Designing a minibinder against Theileria bis(5'-adenosyl)-triphosphatase

This site on bis(5'-adenosyl)-triphosphatase from Theileria mixes greasy side chains with charged ones and with backbone groups available for hydrogen bonding. The chemical problem is to cover the nonpolar surface without depriving polar groups of water and leaving them unpartnered. Every structure and change in binding described here is computed, not measured.

Target sequence: MAIRPLRFELLKIPQNVEFYVFGHVKVHNSQVFAKTHSSYAFTNIKPFAPGHSLVSPLRVVPRYKDLTPEEMFDWSCLVQVVAESLEKMYDSTSCSIIIQDGPEAGQTIPHLHAHVIPRKKDDIKDPDSIYQKVDNNEGKIKYTPFLPQIPPATHLSHFLHIFHIFYTSFTLL

Starting binder, 80 residues: MMTAKELFEQLVKTVDELQDMVESGDGSKEELKEILKEVKDLIKAFQNSDGYKSGEISDEVEEEFNELQVVVLRFRIQNL

In the starting model, binder helix 4 lies across target Phe33 and Thr43, both on strands, and a helix bearing Ser85, Leu86 and Met89. Binder helix 2 reaches target Pro50, Tyr90 and Asp91. Mutations are always in the binder, and each variant is compared with the baseline, the best design up to that point.

1. E64L replaces a helix 4 glutamate that only grazes target Leu160 and His164. At a first pass, it seems to hurt predicted binding. Leu64 finds no lasting partner, and the binder adopts a different placement. The mutation may expose a greasy side chain for no return, though the local contacts explain little. It is dropped.

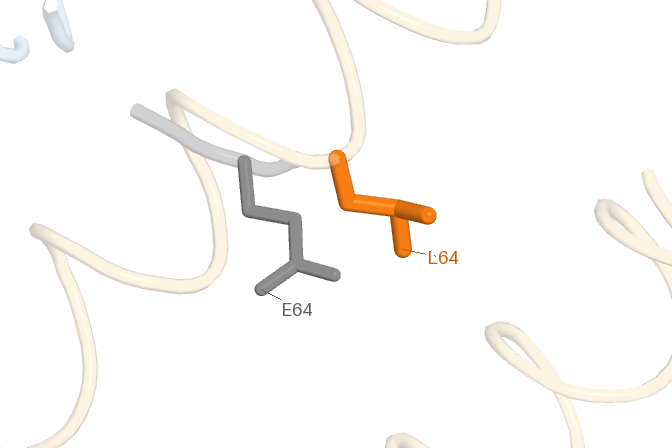
E64L, with the old side chain gray and the new one orange; target residues, blue in these close-ups, are too distant to appear here. Throughout, dashed lines are the polar contacts of just the one model drawn; some don't hold up in repeat predictions, and the text doesn't count them.

2. V12F+E67W+V72F introduces three aromatic residues. Val12, in helix 1, has no regular target contact, while in helix 4 Glu67 touches target Ser30 and Val72 touches Met89. The variant's modelled grip loosens. Phe12 reaches target Phe159, but Trp67 and Phe72 merely keep the old partners. The binder moves, gaining some contacts while losing Asn66's hydrogen bond to the target Ile45 backbone. The added bulk may disturb the fit, and the baseline stands.

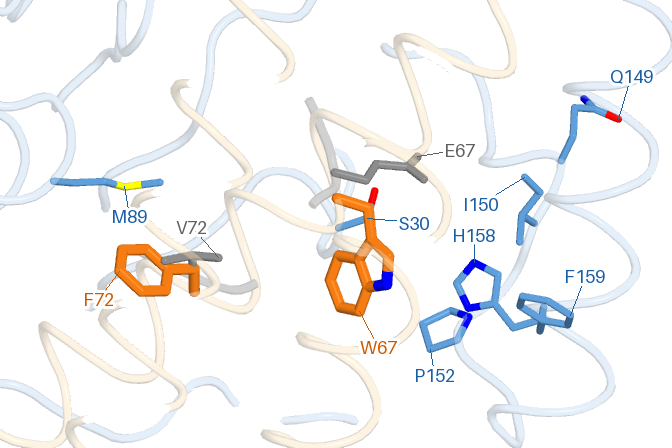
E67W and V72F, with target residues including Ser30, Met89 and Phe159.

3. Q47R+R74Y+Q78R alters Gln47, in helix 2 against target Pro50, and two helix 4 residues. Gln78 brushes target Lys12 and Ile13. Arg74 lies against target Ile13 and Phe33, hydrogen bonding to Asn29 and to the backbone of Asn29 and Val32. On this prediction, binding would be far weaker. No reliable placement emerges, so the new contacts cannot be read. Losing Arg74 is a plausible cause, since tyrosine cannot reproduce its array of hydrogen bond donors, but the mutations are not separated. None is kept.

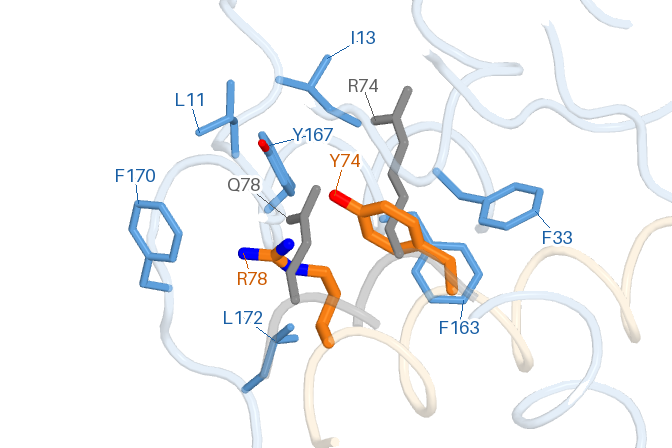
R74Y and Q78R, with target residues including Leu11, Ile13 and Phe33.

4. E64R+V70E+V71I falls entirely in helix 4. Glu64 is peripheral and Val71 has no steady partner, whereas Val70 nestles among target Ser30, Gln31, Phe33 and Thr43. The set is rejected because it seems to hurt predicted binding badly. Glu70 hydrogen bonds to Thr43 but leaves Ser30 and Phe33, and Arg74 loses a hydrogen bond to Asn29. Arg64 and Ile71 make no lasting contact. Pulling a carboxylate out of water into valine's snug position probably costs more than one hydrogen bond repays.

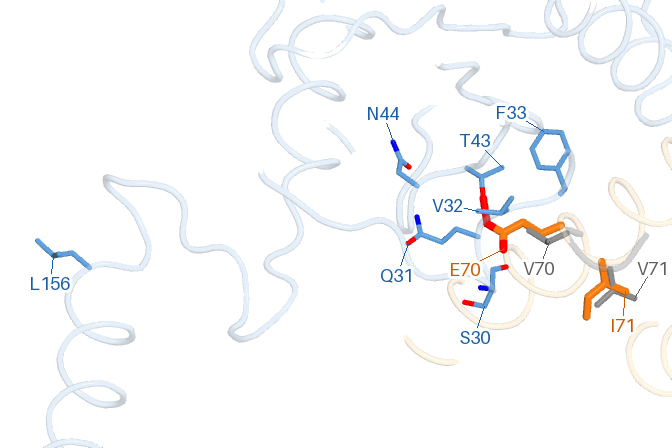
V70E and V71I, with target residues including Ser30, Gln31, Phe33 and Thr43.

5. R76I exchanges a helix 4 arginine resting on target Met89 for a shorter, branched hydrocarbon. The predicted grip tightens. Ile76 touches both Ser85 and Met89. As the binder resettles, its Leu80 meets target Val81 and Glu84, and its Lys40 hydrogen bonds to the Lys88 backbone, although a little packing is lost elsewhere. Isoleucine likely suits the methionine surface while removing a positive charge near target Lys88. This becomes the baseline.

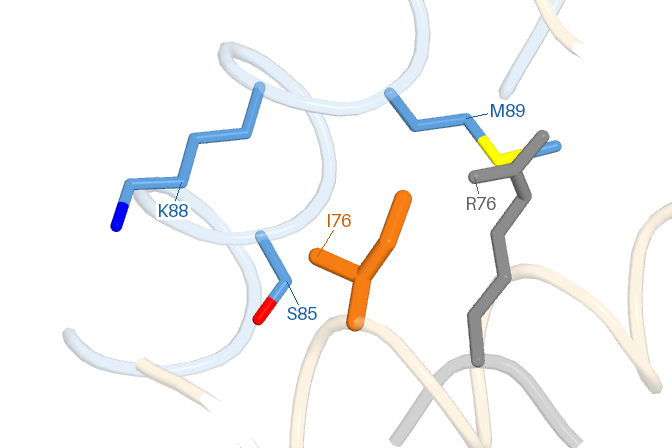
R76I, with target Ser85, Lys88 and Met89.

6. E63N removes the charge from a helix 4 residue with no consistent target contact. On this prediction, binding would be about the same. Asn63 touches target Thr144, and a small rearrangement brings binder Lys5 to Phe170. These outlying contacts apparently add little, so Glu63 stays.

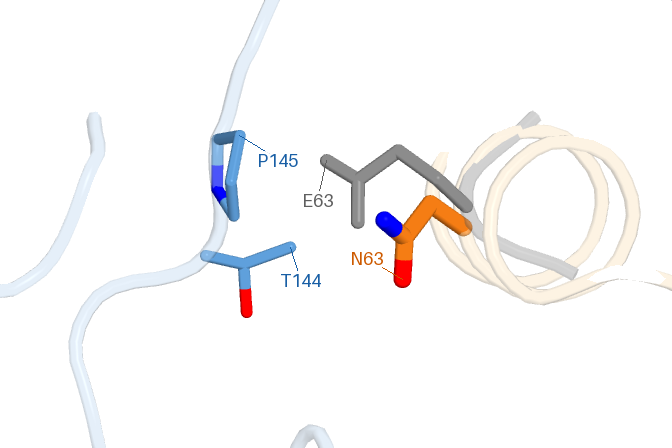
E63N, with target Thr144 and Pro145.

7. N66I replaces a helix 4 asparagine that touches target Ile45 and hydrogen bonds to its backbone. It seems neutral for predicted binding. Ile66 lies against Thr43 and Ile45 but cannot make the side-chain hydrogen bond, and binder Glu62 loses its salt bridge to target Lys46. Nonpolar contact may roughly offset the polar losses. The baseline keeps Asn66.

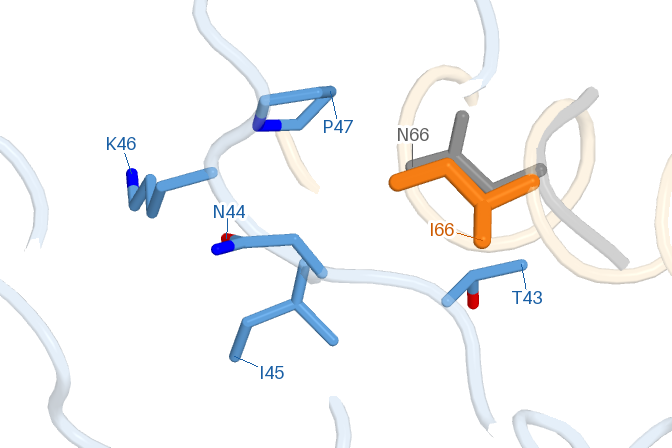
N66I, with target residues including Thr43, Ile45 and Lys46.

8. E62L substitutes leucine for the helix 4 glutamate paired with target Lys46. The variant's computed grip tightens. Leu62 has no steady target contact, but the binder shifts and Asn66 switches its hydrogen bond from the Ile45 backbone to Thr43. The contacts do not clearly explain the gain. Exposed salt bridges are often worth little, and leucine may favor the helix or a better seating. E62L joins R76I in the baseline.

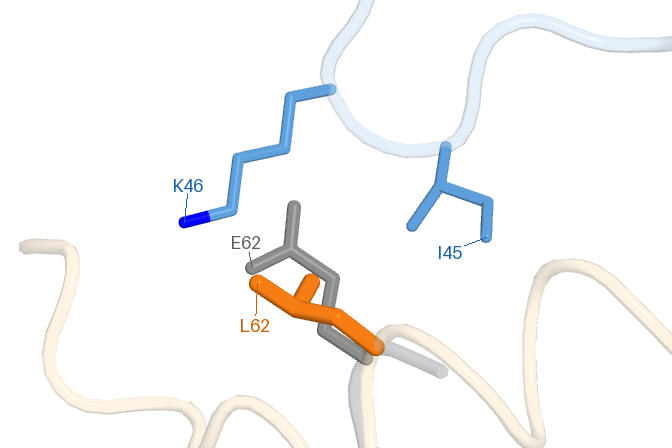
E62L, with target Ile45 and Lys46.

9. D59E+L73M+I77F changes three helix 4 residues. Asp59 forms a salt bridge with target Lys46, Leu73 sits against Phe33, Leu86 and Met89, and Ile77 meets Leu10, Phe33, Val81 and Ser85. On this prediction, binding would be much weaker. Glu59 loses the salt bridge. Met73 and Phe77 touch more of the target, yet Ile76 slips off Ser85 and Lys88, and Leu80 off Glu84. Longer or bulkier central side chains may prop the helix away from its seat. The set is discarded.

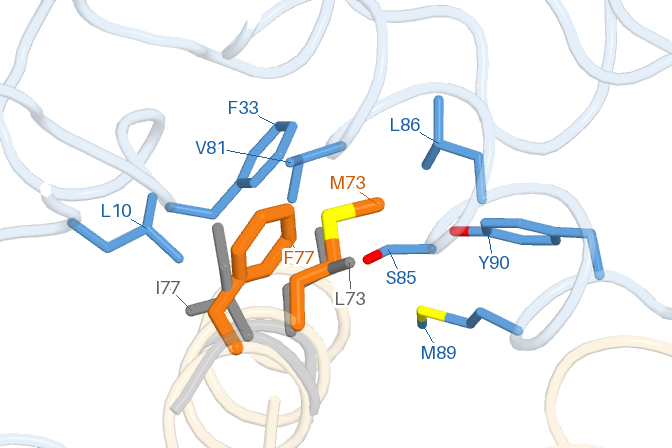
L73M and I77F, with target residues including Phe33, Val81, Leu86 and Met89.

10. N66D+L73F+I76E again concerns helix 4. Asn66 contacts target Thr43 and Ile45, Leu73 occupies the nonpolar center, and Ile76 covers Ser85, Lys88 and Met89. The combination seems to hurt predicted binding severely. Asp66 keeps its partners and Phe73 adds Thr43 and Tyr90, but Glu76 only skims Ser85 and Lys88 and abandons Met89. Binder Lys40 also loses its salt bridge to Asp91. Uncovering Met89 and crowding the center could both contribute. The baseline is unchanged.

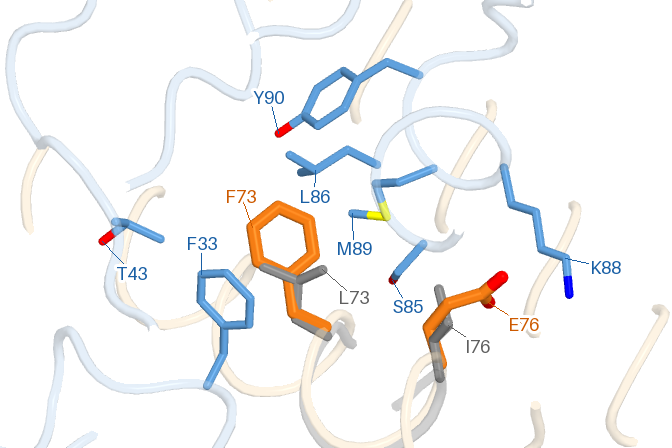
L73F and I76E, with target residues including Phe33, Ser85, Lys88 and Met89.

11. Q10K+Q47Y+V71I changes Gln47, which touches target Pro50, along with Gln10 in helix 1 and Val71 in helix 4, neither of which has a steady partner. The modelled grip tightens. Tyr47 stays against Pro50, while Lys10 and Ile71 remain unengaged. Aromatic rings often stack well on proline, making Tyr47 the likeliest contributor, although no variant isolates it. All three enter the baseline.

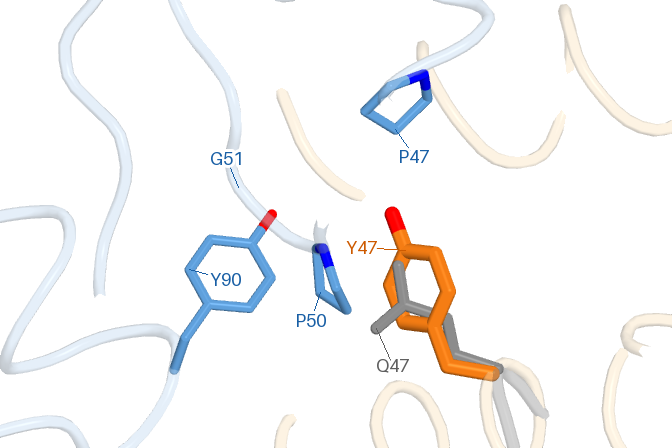
Q47Y, with target Pro47, Pro50, Gly51 and Tyr90.

12. G27A adds a methyl group in a binder loop that has no regular contact with the target. On this prediction, binding would be essentially no different. Ala27 is equally uninvolved, which probably explains the result, and Gly27 is retained.

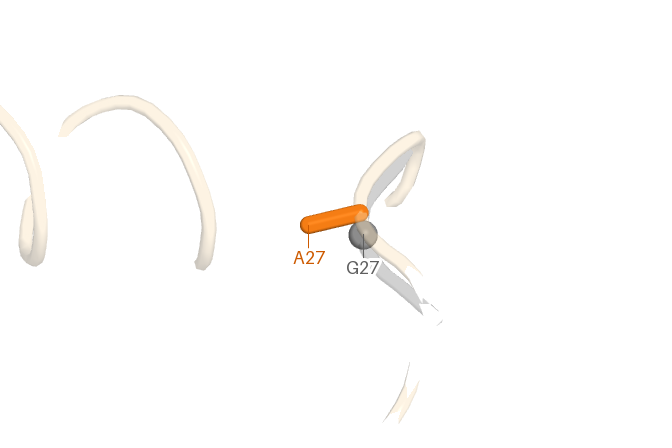
G27A, with no target residue near enough to draw.

13. D20E+I43V+N66S makes modest changes in three helices. Asp20, in helix 1, has no target partner, Ile43 in helix 2 grazes target Met89 and Tyr90, and Asn66 contacts Thr43 and Ile45. The set seems to leave predicted binding unchanged. Glu20 stays free, Val43 settles against Met89, and Ser66 preserves both the Thr43 hydrogen bond and the Ile45 contact. Serine appears able to stand in for asparagine, but the baseline holds.

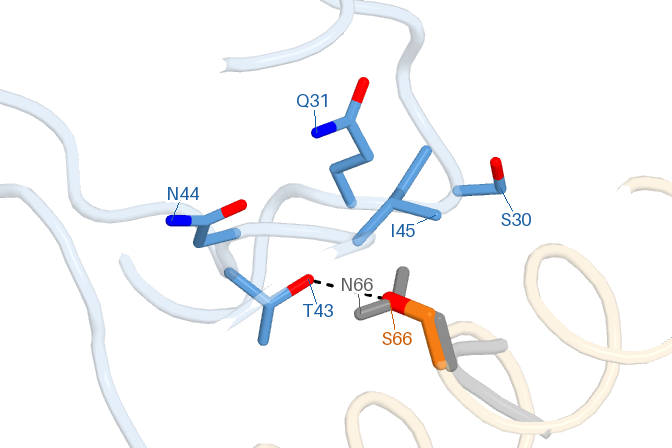
N66S, with target residues including Thr43, Asn44 and Ile45.

14. L68N puts a polar side chain at a helix 4 position with no lasting target contact. The predicted grip neither tightens nor loosens. Asn68 also finds no partner, though binder Leu62 now touches target Lys46. Position 68 presumably contributes little to the interface, and leucine remains.

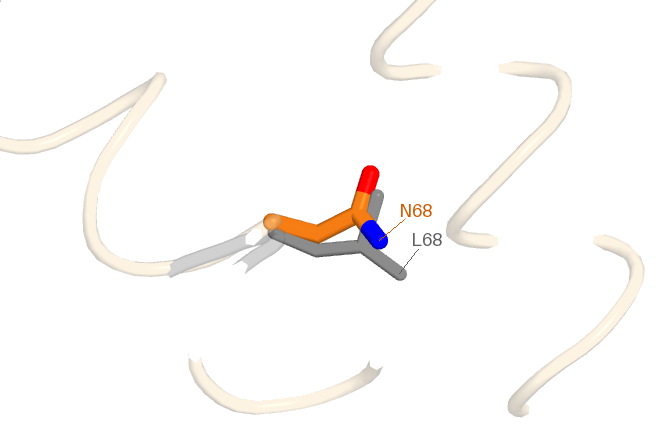
L68N, with no target residue within drawing range.

15. I43L+V72Y+I77F alters Ile43, at the fringe of target Met89 and Tyr90, Val72, against Met89, and Ile77, among Phe33, Val81, Val82 and Ser85. On this prediction, binding would be far weaker. Leu43 loses touch, Tyr72 stays on Met89, and Phe77 adds Ala34 and Met89. Despite a new salt bridge from binder Lys44 to Asp91, the shifted binder loses the contacts of Leu73 with Leu86 and of Gln69 with Met89. As in variants 2 and 9, rings at 72 or 77 may be too bulky. The set is dropped.

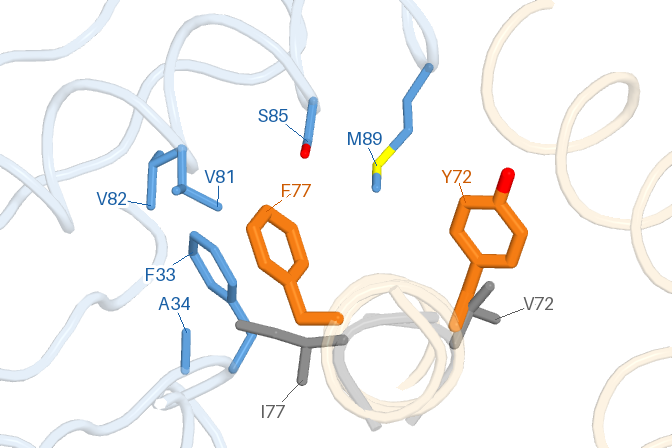
V72Y and I77F, with target residues including Phe33, Val81, Ser85 and Met89.

16. E23A trims a helix 1 glutamate that has no steady target partner. It seems neutral for predicted binding. Ala23 makes no contact either, so there is probably little at stake, and the mutation is not adopted.

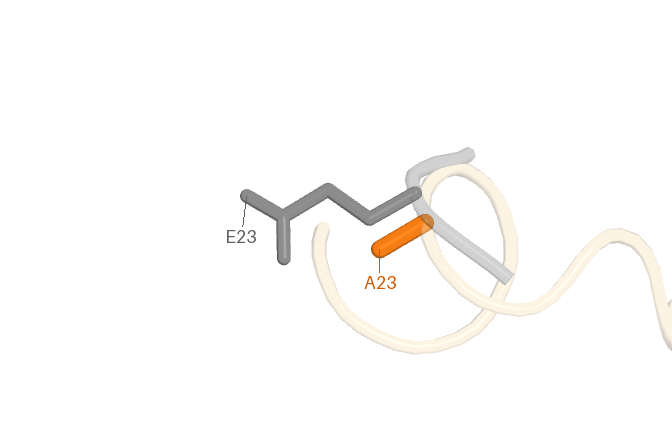
E23A, with no target residue close enough to show.

The best design overall is variant 11, which carries Q10K+Q47Y+E62L+V71I+R76I. It is predicted to bind far better than the starting design, with a confidently modelled interface.

Final binder: MMTAKELFEKLVKTVDELQDMVESGDGSKEELKEILKEVKDLIKAFYNSDGYKSGEISDEVLEEFNELQVIVLRFIIQNL

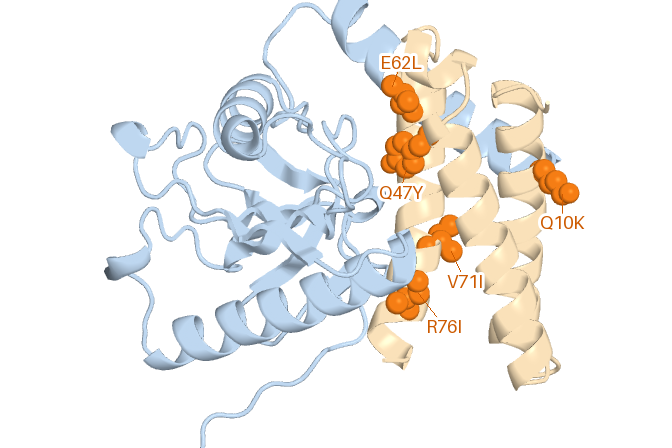
The final complex, with the target pale blue, the binder pale orange and side chains that differ from the start as orange spheres.

The predictions favor compact aliphatic side chains along binder helix 4. Val70, Leu73 and Ile77 surround target Phe33, while Val72, Leu73 and Ile76 cover Met89. Isoleucine at 76 has direct support from a single mutation, as does leucine at 62, whose role is less clear.

Around this center, the favored design keeps binder Arg74 hydrogen bonded to target Asn29 and Val32, Gln69 hydrogen bonded to Tyr90, Lys40 paired with Asp91, and Asp59 paired with Lys46. Tyr47 offers a ring to Pro50. Position 66 is more forgiving, accepting asparagine, serine or isoleucine beside target Thr43 and Ile45.

The predictions argue against leucine at 64 and, more tentatively because the mutations came in groups, against glutamate at 70 or 76, aromatic rings at 72, 73 or 77, and replacing Arg74. They favor a closely seated helix over larger side chains that merely touch more of the target.